The target is sporulation-specific cell division protein SsgB from Saccharopolyspora erythraea.

Target sequence: MRNDHVTLRSTAVFDLLAPQTPAVPVQVELRYDTRDPYAVVAAFRTGRAGWVEWVFARDLLADGLIAHAGVGDVTIRPAVDDPEVVVIELSSPSGHAVFEASAQELADFLDRTYDVVVPGNENLWVNVDDALTRLLPHDLS

Starting nanobody binder, numbered sequentially along the chain: EVQLVESGGGVVQPGGSLRLSCAASGFTEVPDAMYWYRQAAGIERELIARILDDGGTIYVDSVKGRFTISRDNSENTMYLQMNSLRAEDTGLYYCAAKLILGSGGTSVKYWGQGTLVTVSS

Here is the predicted structure of the unmutated complex.
Amino acid sequence: MRNDHVTLRSTAVFDLLAPQTPAVPVQVELRYDTRDPYAVVAAFRTGRAGWVEWVFARDLLADGLIAHAGVGDVTIRPAVDDPEVVVIELSSPSGHAVFEASAQELADFLDRTYDVVVPGNENLWVNVDDALTRLLPHDLS
Amino acid sequence: EVQLVESGGGVVQPGGSLRLSCAASGFTEVPDAMYWYRQAAGIERELIARILDDGGTIYVDSVKGRFTISRDNSENTMYLQMNSLRAEDTGLYYCAAKLILGSGGTSVKYWGQGTLVTVSS
Repeated sequence: MRNDHVTLRSTAVFDLLAPQTPAVPVQVELRYDTRDPYAVVAAFRTGRAGWVEWVFARDLLADGLIAHAGVGDVTIRPAVDDPEVVVIELSSPSGHAVFEASAQELADFLDRTYDVVVPGNENLWVNVDDALTRLLPHDLS
Repeated sequence: EVQLVESGGGVVQPGGSLRLSCAASGFTEVPDAMYWYRQAAGIERELIARILDDGGTIYVDSVKGRFTISRDNSENTMYLQMNSLRAEDTGLYYCAAKLILGSGGTSVKYWGQGTLVTVSS
């Protein structure tokens, strides 16, 4: 198991789509932490009060750059008529949002994560207890 | 929409007590877990206690026996009772809440802005 943990961060702008109005640019921090090597985090500021972090599979992001990926909570897909744009849908009991993001920026972020943890080598960074925690709602983080 | 607001921070002498509150609003279901984190100056934020929707709790060693996390679902509020405070407990205390979505591979975590606790003589 690897213990020389690393956190990668990148800033991006996602365009929040809304009916009947122009898209709203939203600042997003993308994070990858080798303590949870199967997942990526998208962090959004919610005005002045706090922020929200969405955690989802790195493979979901990667698959979504190529074709429609995910069901329900997070779906990611290329835009139909623009190969440089990716559509990200986020759904929770509290709300639903659709974003457009740069495919190149997301691909660049993934490439940085792949430089640290090659796809298929994630298990070298995780012990058995941490893997079981990912499947259960009762993790510490 | 969803909002977490911490309160109850302040200045206290070593050995003293404080009770922090985290008022939650905008949730359509009970969060799977709620957390207290603290951040001392120049140090990354650290988890100190977690409470599950069924009441199960975990504490880090440095606060066991001194801090108690609790939640009141009827008031949609989480608390941290801090006793026997020490100088090293000084920091910004954040409330967080987590929802596990779908098959459990996706989650969303909401954070407040924090409440400051200063322990000094």

All structures and binding outcomes here are computed, not measured, and may be mistaken.

Q: In round 1, binder Leu52 in CDR2 rests against target His138. What does p.Leu52Asn do to predicted target engagement?

A: Probably little. Asn52 only grazes target Pro137, while binder Tyr35 gains contacts with target Pro137 and His138, perhaps compensating. The starting design stays.

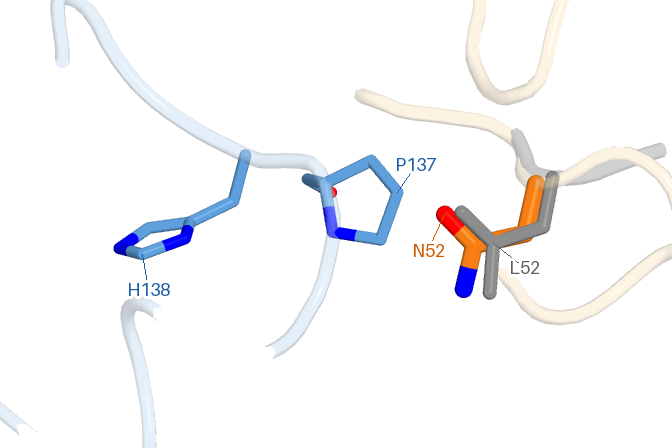
The p.Leu52Asn edit, with the old side chain gray, the new one orange, and target Pro137 and His138 blue. In every panel, a dashed line is a polar contact in that particular model; the text counts only contacts that most of the models share.

Q: Round 2 pairs p.Leu52Asn with p.Thr28Val in CDR1, where the threonine touches target Pro93 and hydrogen-bonds to its backbone. True or false: the pair costs binding.

A: False; predicted binding is retained, though the pair is not kept. Val28 holds the contact without the hydrogen bond. Binder Asn52 and Asp53 bond to target His138, possibly offsetting that loss.

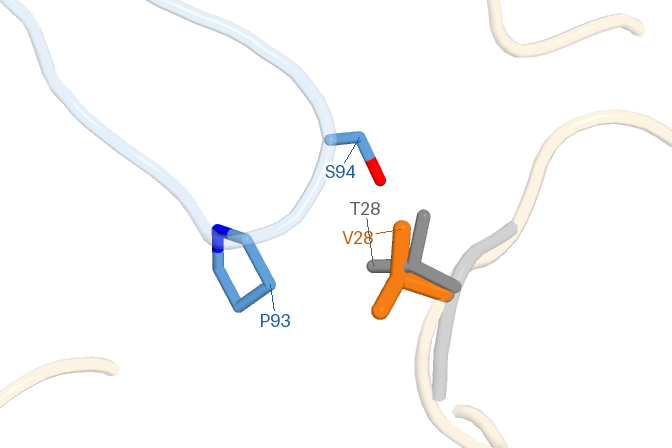
The p.Thr28Val edit with target Pro93 and Ser94.

Q: Round 3 edits CDR3, where Leu99 has no stable contact and Lys109 pairs backbones with target Glu53. Can I order p.Leu99Gln with p.Lys109Arg without losing binding?

A: Yes, binding is expected to hold steady. Arg109 keeps the pairing and adds a salt bridge to target Asp139, but binder Thr28 and Arg50 lose contacts, which may cancel the benefit. Neither edit is kept.

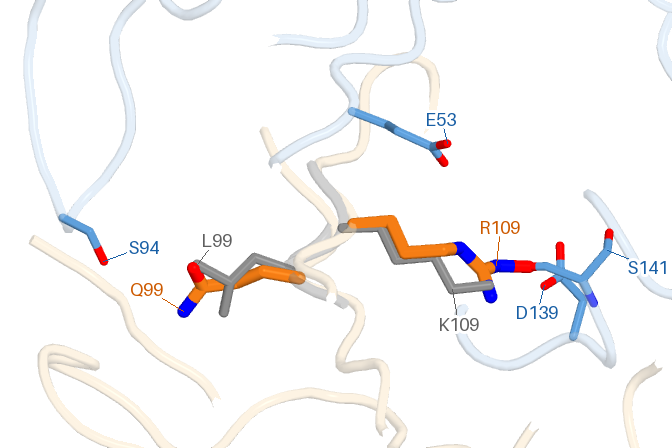
The p.Lys109Arg and p.Leu99Gln edits with target Glu53, Ser94, Asp139 and Ser141.

Q: Round 4 combines p.Thr28Val, p.Glu29Val and p.Gly104Pro. Binder Thr28 and Glu29 touch target Pro93, while Gly104 in CDR3 has no steady partner. What happens to engagement?

A: It is predicted to be far weaker, and the binder cannot be placed reliably. Proline may restrict a loop that needs glycine's flexibility, but the edits cannot be separated.

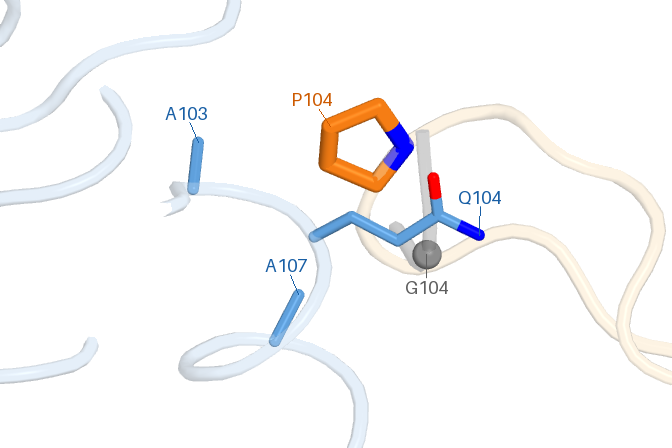
The p.Gly104Pro edit, with the old binder overlaid on the new pose, and target Ala103, Gln104 and Ala107.

Q: Round 5 returns to binder Leu52, which touches target His138. True or false: p.Leu52Gln costs binding.

A: True, predicted binding falls. Gln52 touches target Pro137 and His138 and bonds to the latter's backbone, while binder Ile100 leaves that proline. These contacts do not clearly explain the drop.

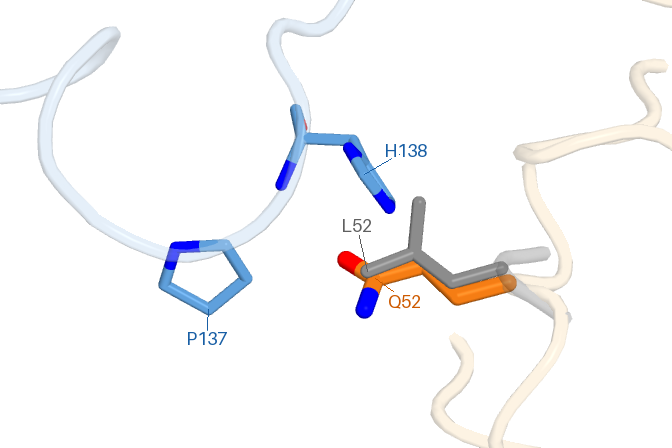
The p.Leu52Gln edit with target Pro137 and His138.

Q: In round 6, binder Ile100 touches target Pro137, and binder Ser107 and Lys109 pair backbones with target Val55 and Glu53. Can I order p.Ile100Leu, p.Ser107Ala and p.Lys109Arg together without losing binding?

A: Yes, modelled binding stays level, though the edits are not kept. Leu100 moves to target His138. Both pairings survive, presumably because they need no particular side chain. Arg109 forms a salt bridge with target Glu53, perhaps offset by repulsion from target Arg31.

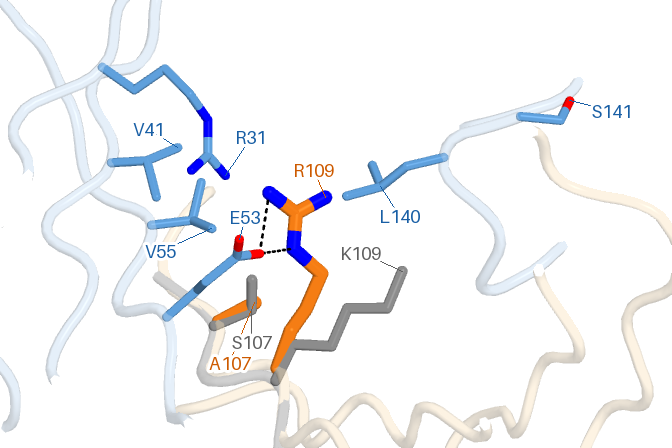
The p.Lys109Arg and p.Ser107Ala edits with target Arg31, Glu53 and Val55.

Q: In round 7, binder Gly105 brushes target Val55, Phe56 and Ala57. How does p.Gly105Lys affect engagement?

A: Engagement is predicted to weaken. The lysine finds no firm partner, and binder Arg50 and Leu52 lose contacts with target His138. This part of CDR3 may need a small, flexible residue.

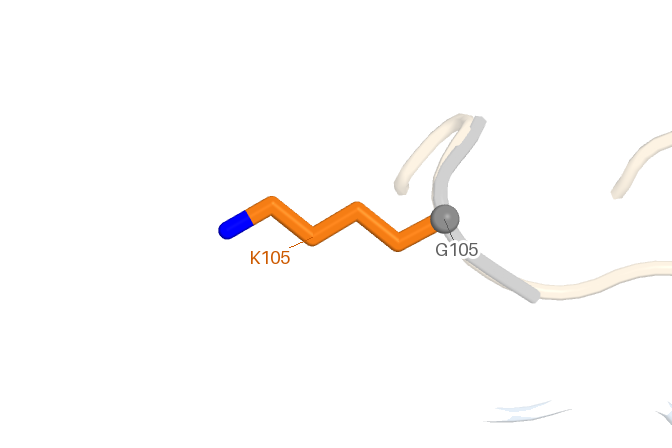
The p.Gly105Lys edit, with no target residue near enough to draw.

Q: Round 8 combines p.Ile100Leu, p.Ser107Arg and p.Val108Ile. The old residues meet target Pro137, the Val55 backbone and Trp54, respectively. True or false: this costs binding.

A: False; predicted binding improves, making this the best design so far. Arg107 keeps the backbone bond, lies against target Val55 and forms a salt bridge with target Asp36. Ile108 still touches target Trp54, while Leu100 has no steady partner. The new charge pair is a plausible cause, though no edit is isolated.

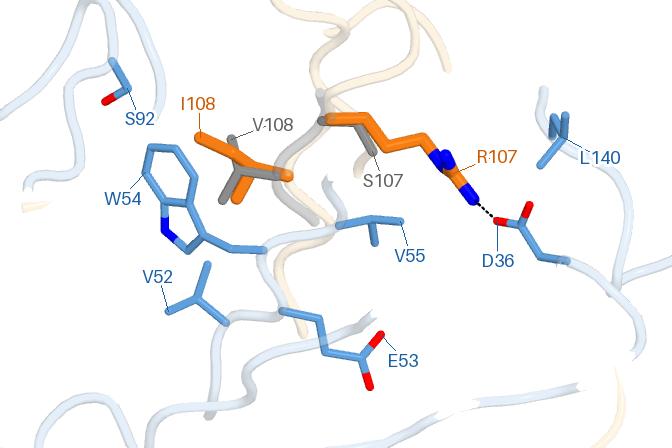
The p.Ser107Arg and p.Val108Ile edits with target Asp36, Trp54 and Val55.

Q: In round 9, binder Thr28 touches target Pro93 and binder Ile108 touches target Trp54. Can I order p.Thr28Val with p.Ile108Val without losing binding?

A: Yes, binding is expected to hold. The pose shifts, but both valines keep those contacts, suggesting that isoleucine's extra carbon is dispensable. The pair is not carried forward.

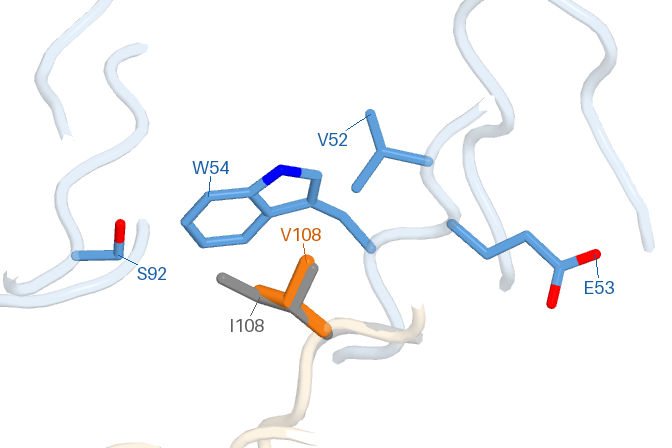
The p.Ile108Val edit with target Val52, Glu53, Trp54 and Ser92.

Q: In round 10, binder Leu101 in CDR3 sits against target Trp54 and Asp73. What does p.Leu101Asn do to engagement?

A: Predicted engagement is far weaker, and no dependable pose emerges. Asparagine is close to leucine in size but polar, so it probably cannot replace the hydrophobic contact with the tryptophan ring.

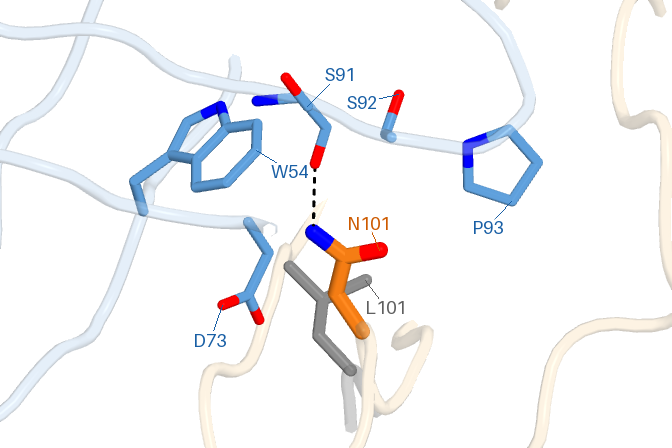
The p.Leu101Asn edit with target Trp54, Asp73 and Ser92.

Q: In round 11, binder Asp53 in CDR2 has no stable contact, and binder Lys109 pairs backbones with target Glu53. True or false: p.Asp53Asn with p.Lys109Arg costs binding.

A: False; predicted binding rises slightly, and both edits are kept. Arg109 adds a salt bridge to target Glu53 and touches target Leu140, though it lies near positively charged target Arg31. Binder Asn53 has no steady partner. Earlier combinations containing p.Lys109Arg are neutral, so the arginine cannot take sole credit.

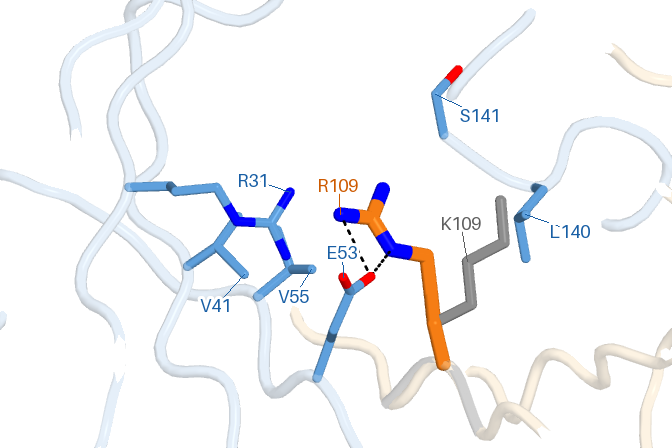
The p.Lys109Arg edit with target Arg31, Glu53 and Leu140.

Q: In round 12, binder Pro31 in CDR1 makes no lasting target contact. Can I order p.Pro31Ala without losing binding?

A: No, binding is predicted to drop. Alanine makes no lasting contact either, but nearby binder Thr28 and Asp32 lose their packing against target Ser94 and Pro137. Proline's rigidity may hold its neighbours in place.

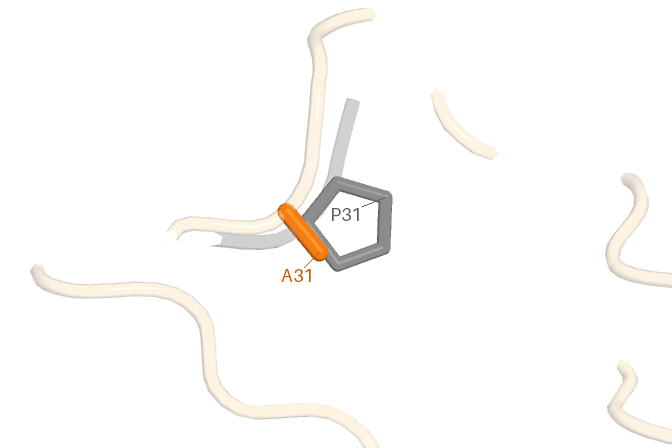
The p.Pro31Ala edit, with no target residue near enough to draw.

Q: Round 13 pairs p.Gly56Asp with p.Arg107Ile. Binder Gly56 in CDR2 has no steady partner, while binder Arg107 meets target Asp36, Val55 and Ser141. What happens to engagement?

A: Modelled engagement weakens. Ile107 keeps the contacts with target Val55 and touches target Leu140, but the salt bridge and the bond to target Ser141 disappear. This fits a useful role for arginine, although binder Asp56, also without a partner, may share the blame.

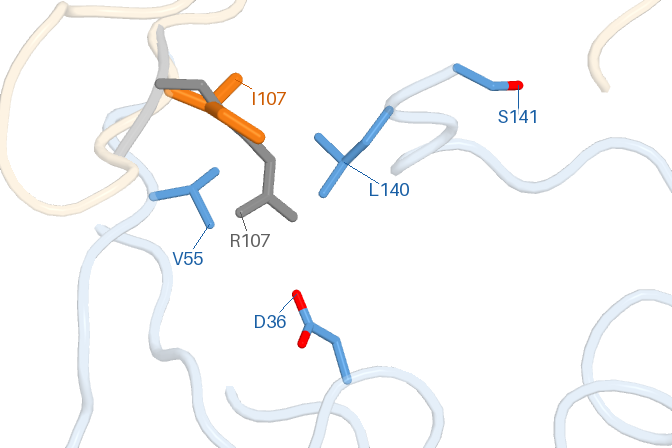
The p.Arg107Ile edit with target Asp36, Val55, Leu140 and Ser141.

Q: In round 14, binder Gly26 in CDR1 grazes target Ser94. True or false: p.Gly26Ser costs binding.

A: True, predicted binding declines. Serine makes the same glancing contact, while binder Thr28, Asp32 and Arg45 lose some packing. Glycine may permit a backbone shape that serine disfavors.

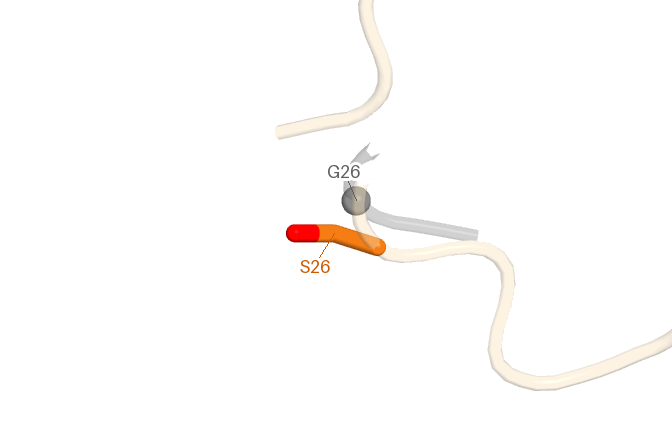
The p.Gly26Ser edit, with no target residue near enough to draw.

Q: In round 15, binder Ile58 in CDR2 has no stable contact in the best design so far. Can I order p.Ile58Lys without losing binding?

A: Yes, binding is expected to improve slightly, and the edit is kept. Lys58 has no stable contact either, and binder Leu100 loses one with target Pro137, so the contacts leave the gain unexplained.

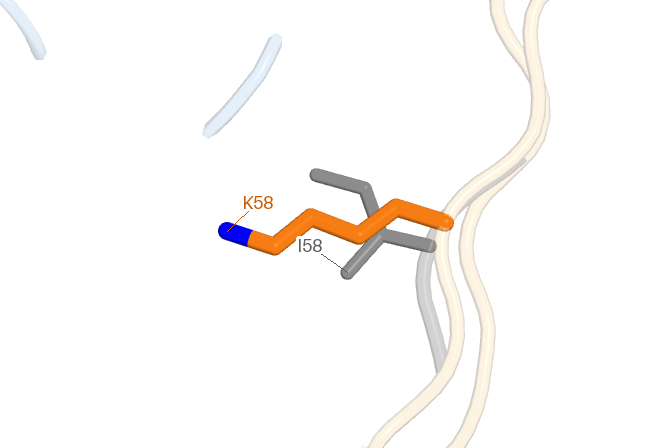
The p.Ile58Lys edit, with no target residue near enough to draw.

Q: In round 16, binder Leu101 lies against target Trp54 and Asp73. How does p.Leu101Ser affect engagement?

A: Engagement is predicted to be far weaker. Ser101 hydrogen-bonds to target Asp73 but no longer reaches target Trp54. A new polar bond apparently cannot make up for leaving the aromatic ring uncovered.

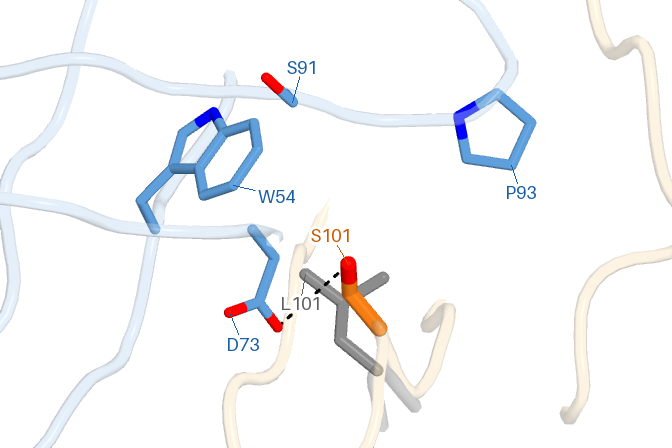
The p.Leu101Ser edit with target Trp54, Asp73, Ser91 and Pro93.

Q: In round 17, binder Tyr35 in CDR1 touches target Leu140 and bonds to its backbone, while Lys98 in CDR3 brushes target Pro137 and Ser141. True or false: p.Tyr35Lys with p.Lys98Ile costs binding.

A: False; predicted binding is retained. Lys35 bonds to the backbones of target His138 and Leu140, and binder Ile98 rests on that histidine. The target's tail seems to accept several arrangements. Neither edit is kept.

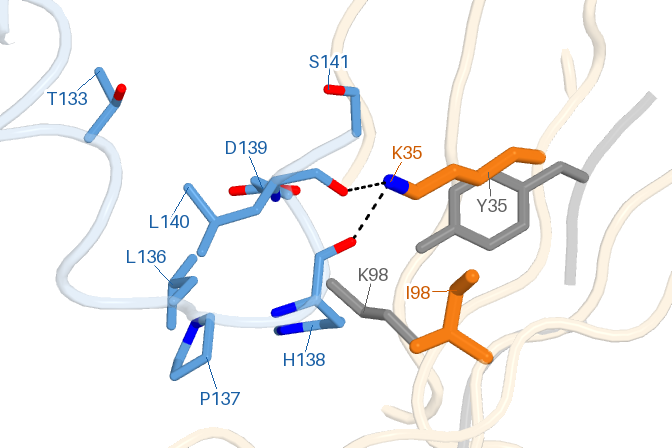
The p.Tyr35Lys and p.Lys98Ile edits with target Pro137, His138 and Leu140.

Q: Round 18 applies p.Leu101Asn to the updated best design so far, where the leucine still touches target Trp54 and Asp73. Can I order it without losing binding?

A: No, predicted binding drops steeply. The pose shifts, and Asn101 touches target Asp73 and Ser92 and bonds to the backbone of target Ser91. Losing target Trp54 is again the likely cause.

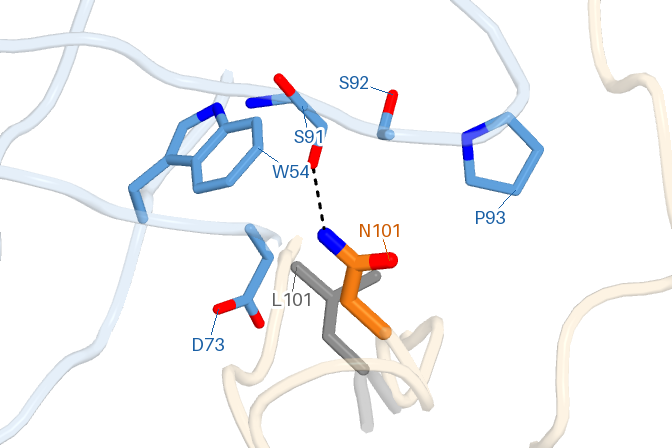
The p.Leu101Asn edit with target Trp54, Asp73, Ser91 and Ser92.

Q: In round 19, binder Leu99 rests on target Pro93. What does p.Leu99Gln do to engagement?

A: Predicted engagement is slightly stronger, and the edit is kept. Gln99 has no steady partner, but binder Thr28, Tyr35 and Ala96 make new contacts with target Ser94, Asp139 and Leu140, respectively. The benefit may be indirect and depend on context, since round 3 includes this edit without a gain.

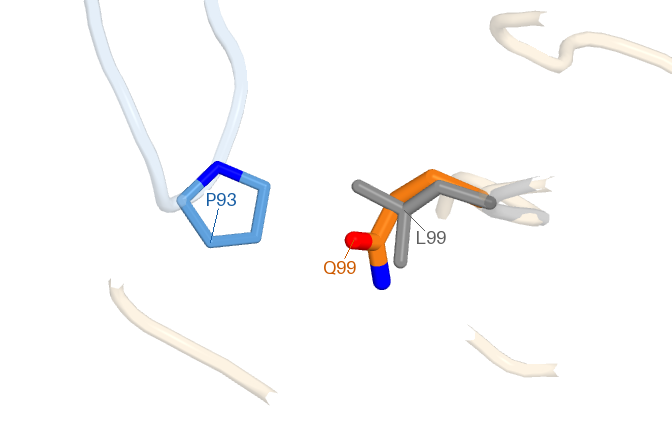
The p.Leu99Gln edit with target Pro93.

The overall best design carries p.Asp53Asn, p.Ile58Lys, p.Leu99Gln, p.Ile100Leu, p.Ser107Arg, p.Val108Ile and p.Lys109Arg. Its interface is modelled with confidence, and it is predicted to bind far better than the start.

Final sequence: EVQLVESGGGVVQPGGSLRLSCAASGFTEVPDAMYWYRQAAGIERELIARILNDGGTKYVDSVKGRFTISRDNSENTMYLQMNSLRAEDTGLYYCAAKQLLGSGGTRIRYWGQGTLVTVSS

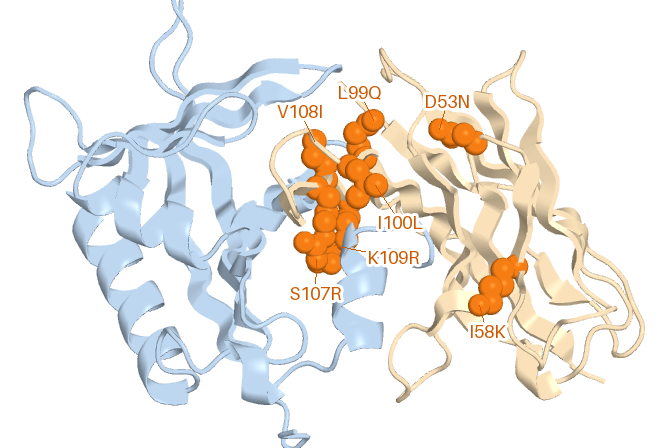
The final complex, with the target pale blue, the binder pale orange and side chains that differ from the start as orange spheres.

The predictions favor a binder whose residues 107, 109 and 111 pair backbones with the target strand at Val55, Glu53 and Trp51. Hydrophobic contacts surround this pairing: the binder framework covers target Trp51, while binder Leu101 and valine or isoleucine at 108 cover target Trp54. Arginines at binder 107 and 109 appear to suit target Asp36 and Glu53, though neither is tested alone. On the flanks, binder Thr28 and Glu29 meet target Pro93, and binder positions 35 and 98 engage the target's tail with some freedom in side chain.

Above all, the predictions favor keeping leucine at binder 101 and avoiding small polar replacements, even ones that add hydrogen bonds. They also disfavor glutamine at binder 52 and advise caution with binder Gly26, Pro31 and Gly105, and possibly Gly104, which hardly touch the target but may shape the loops that do.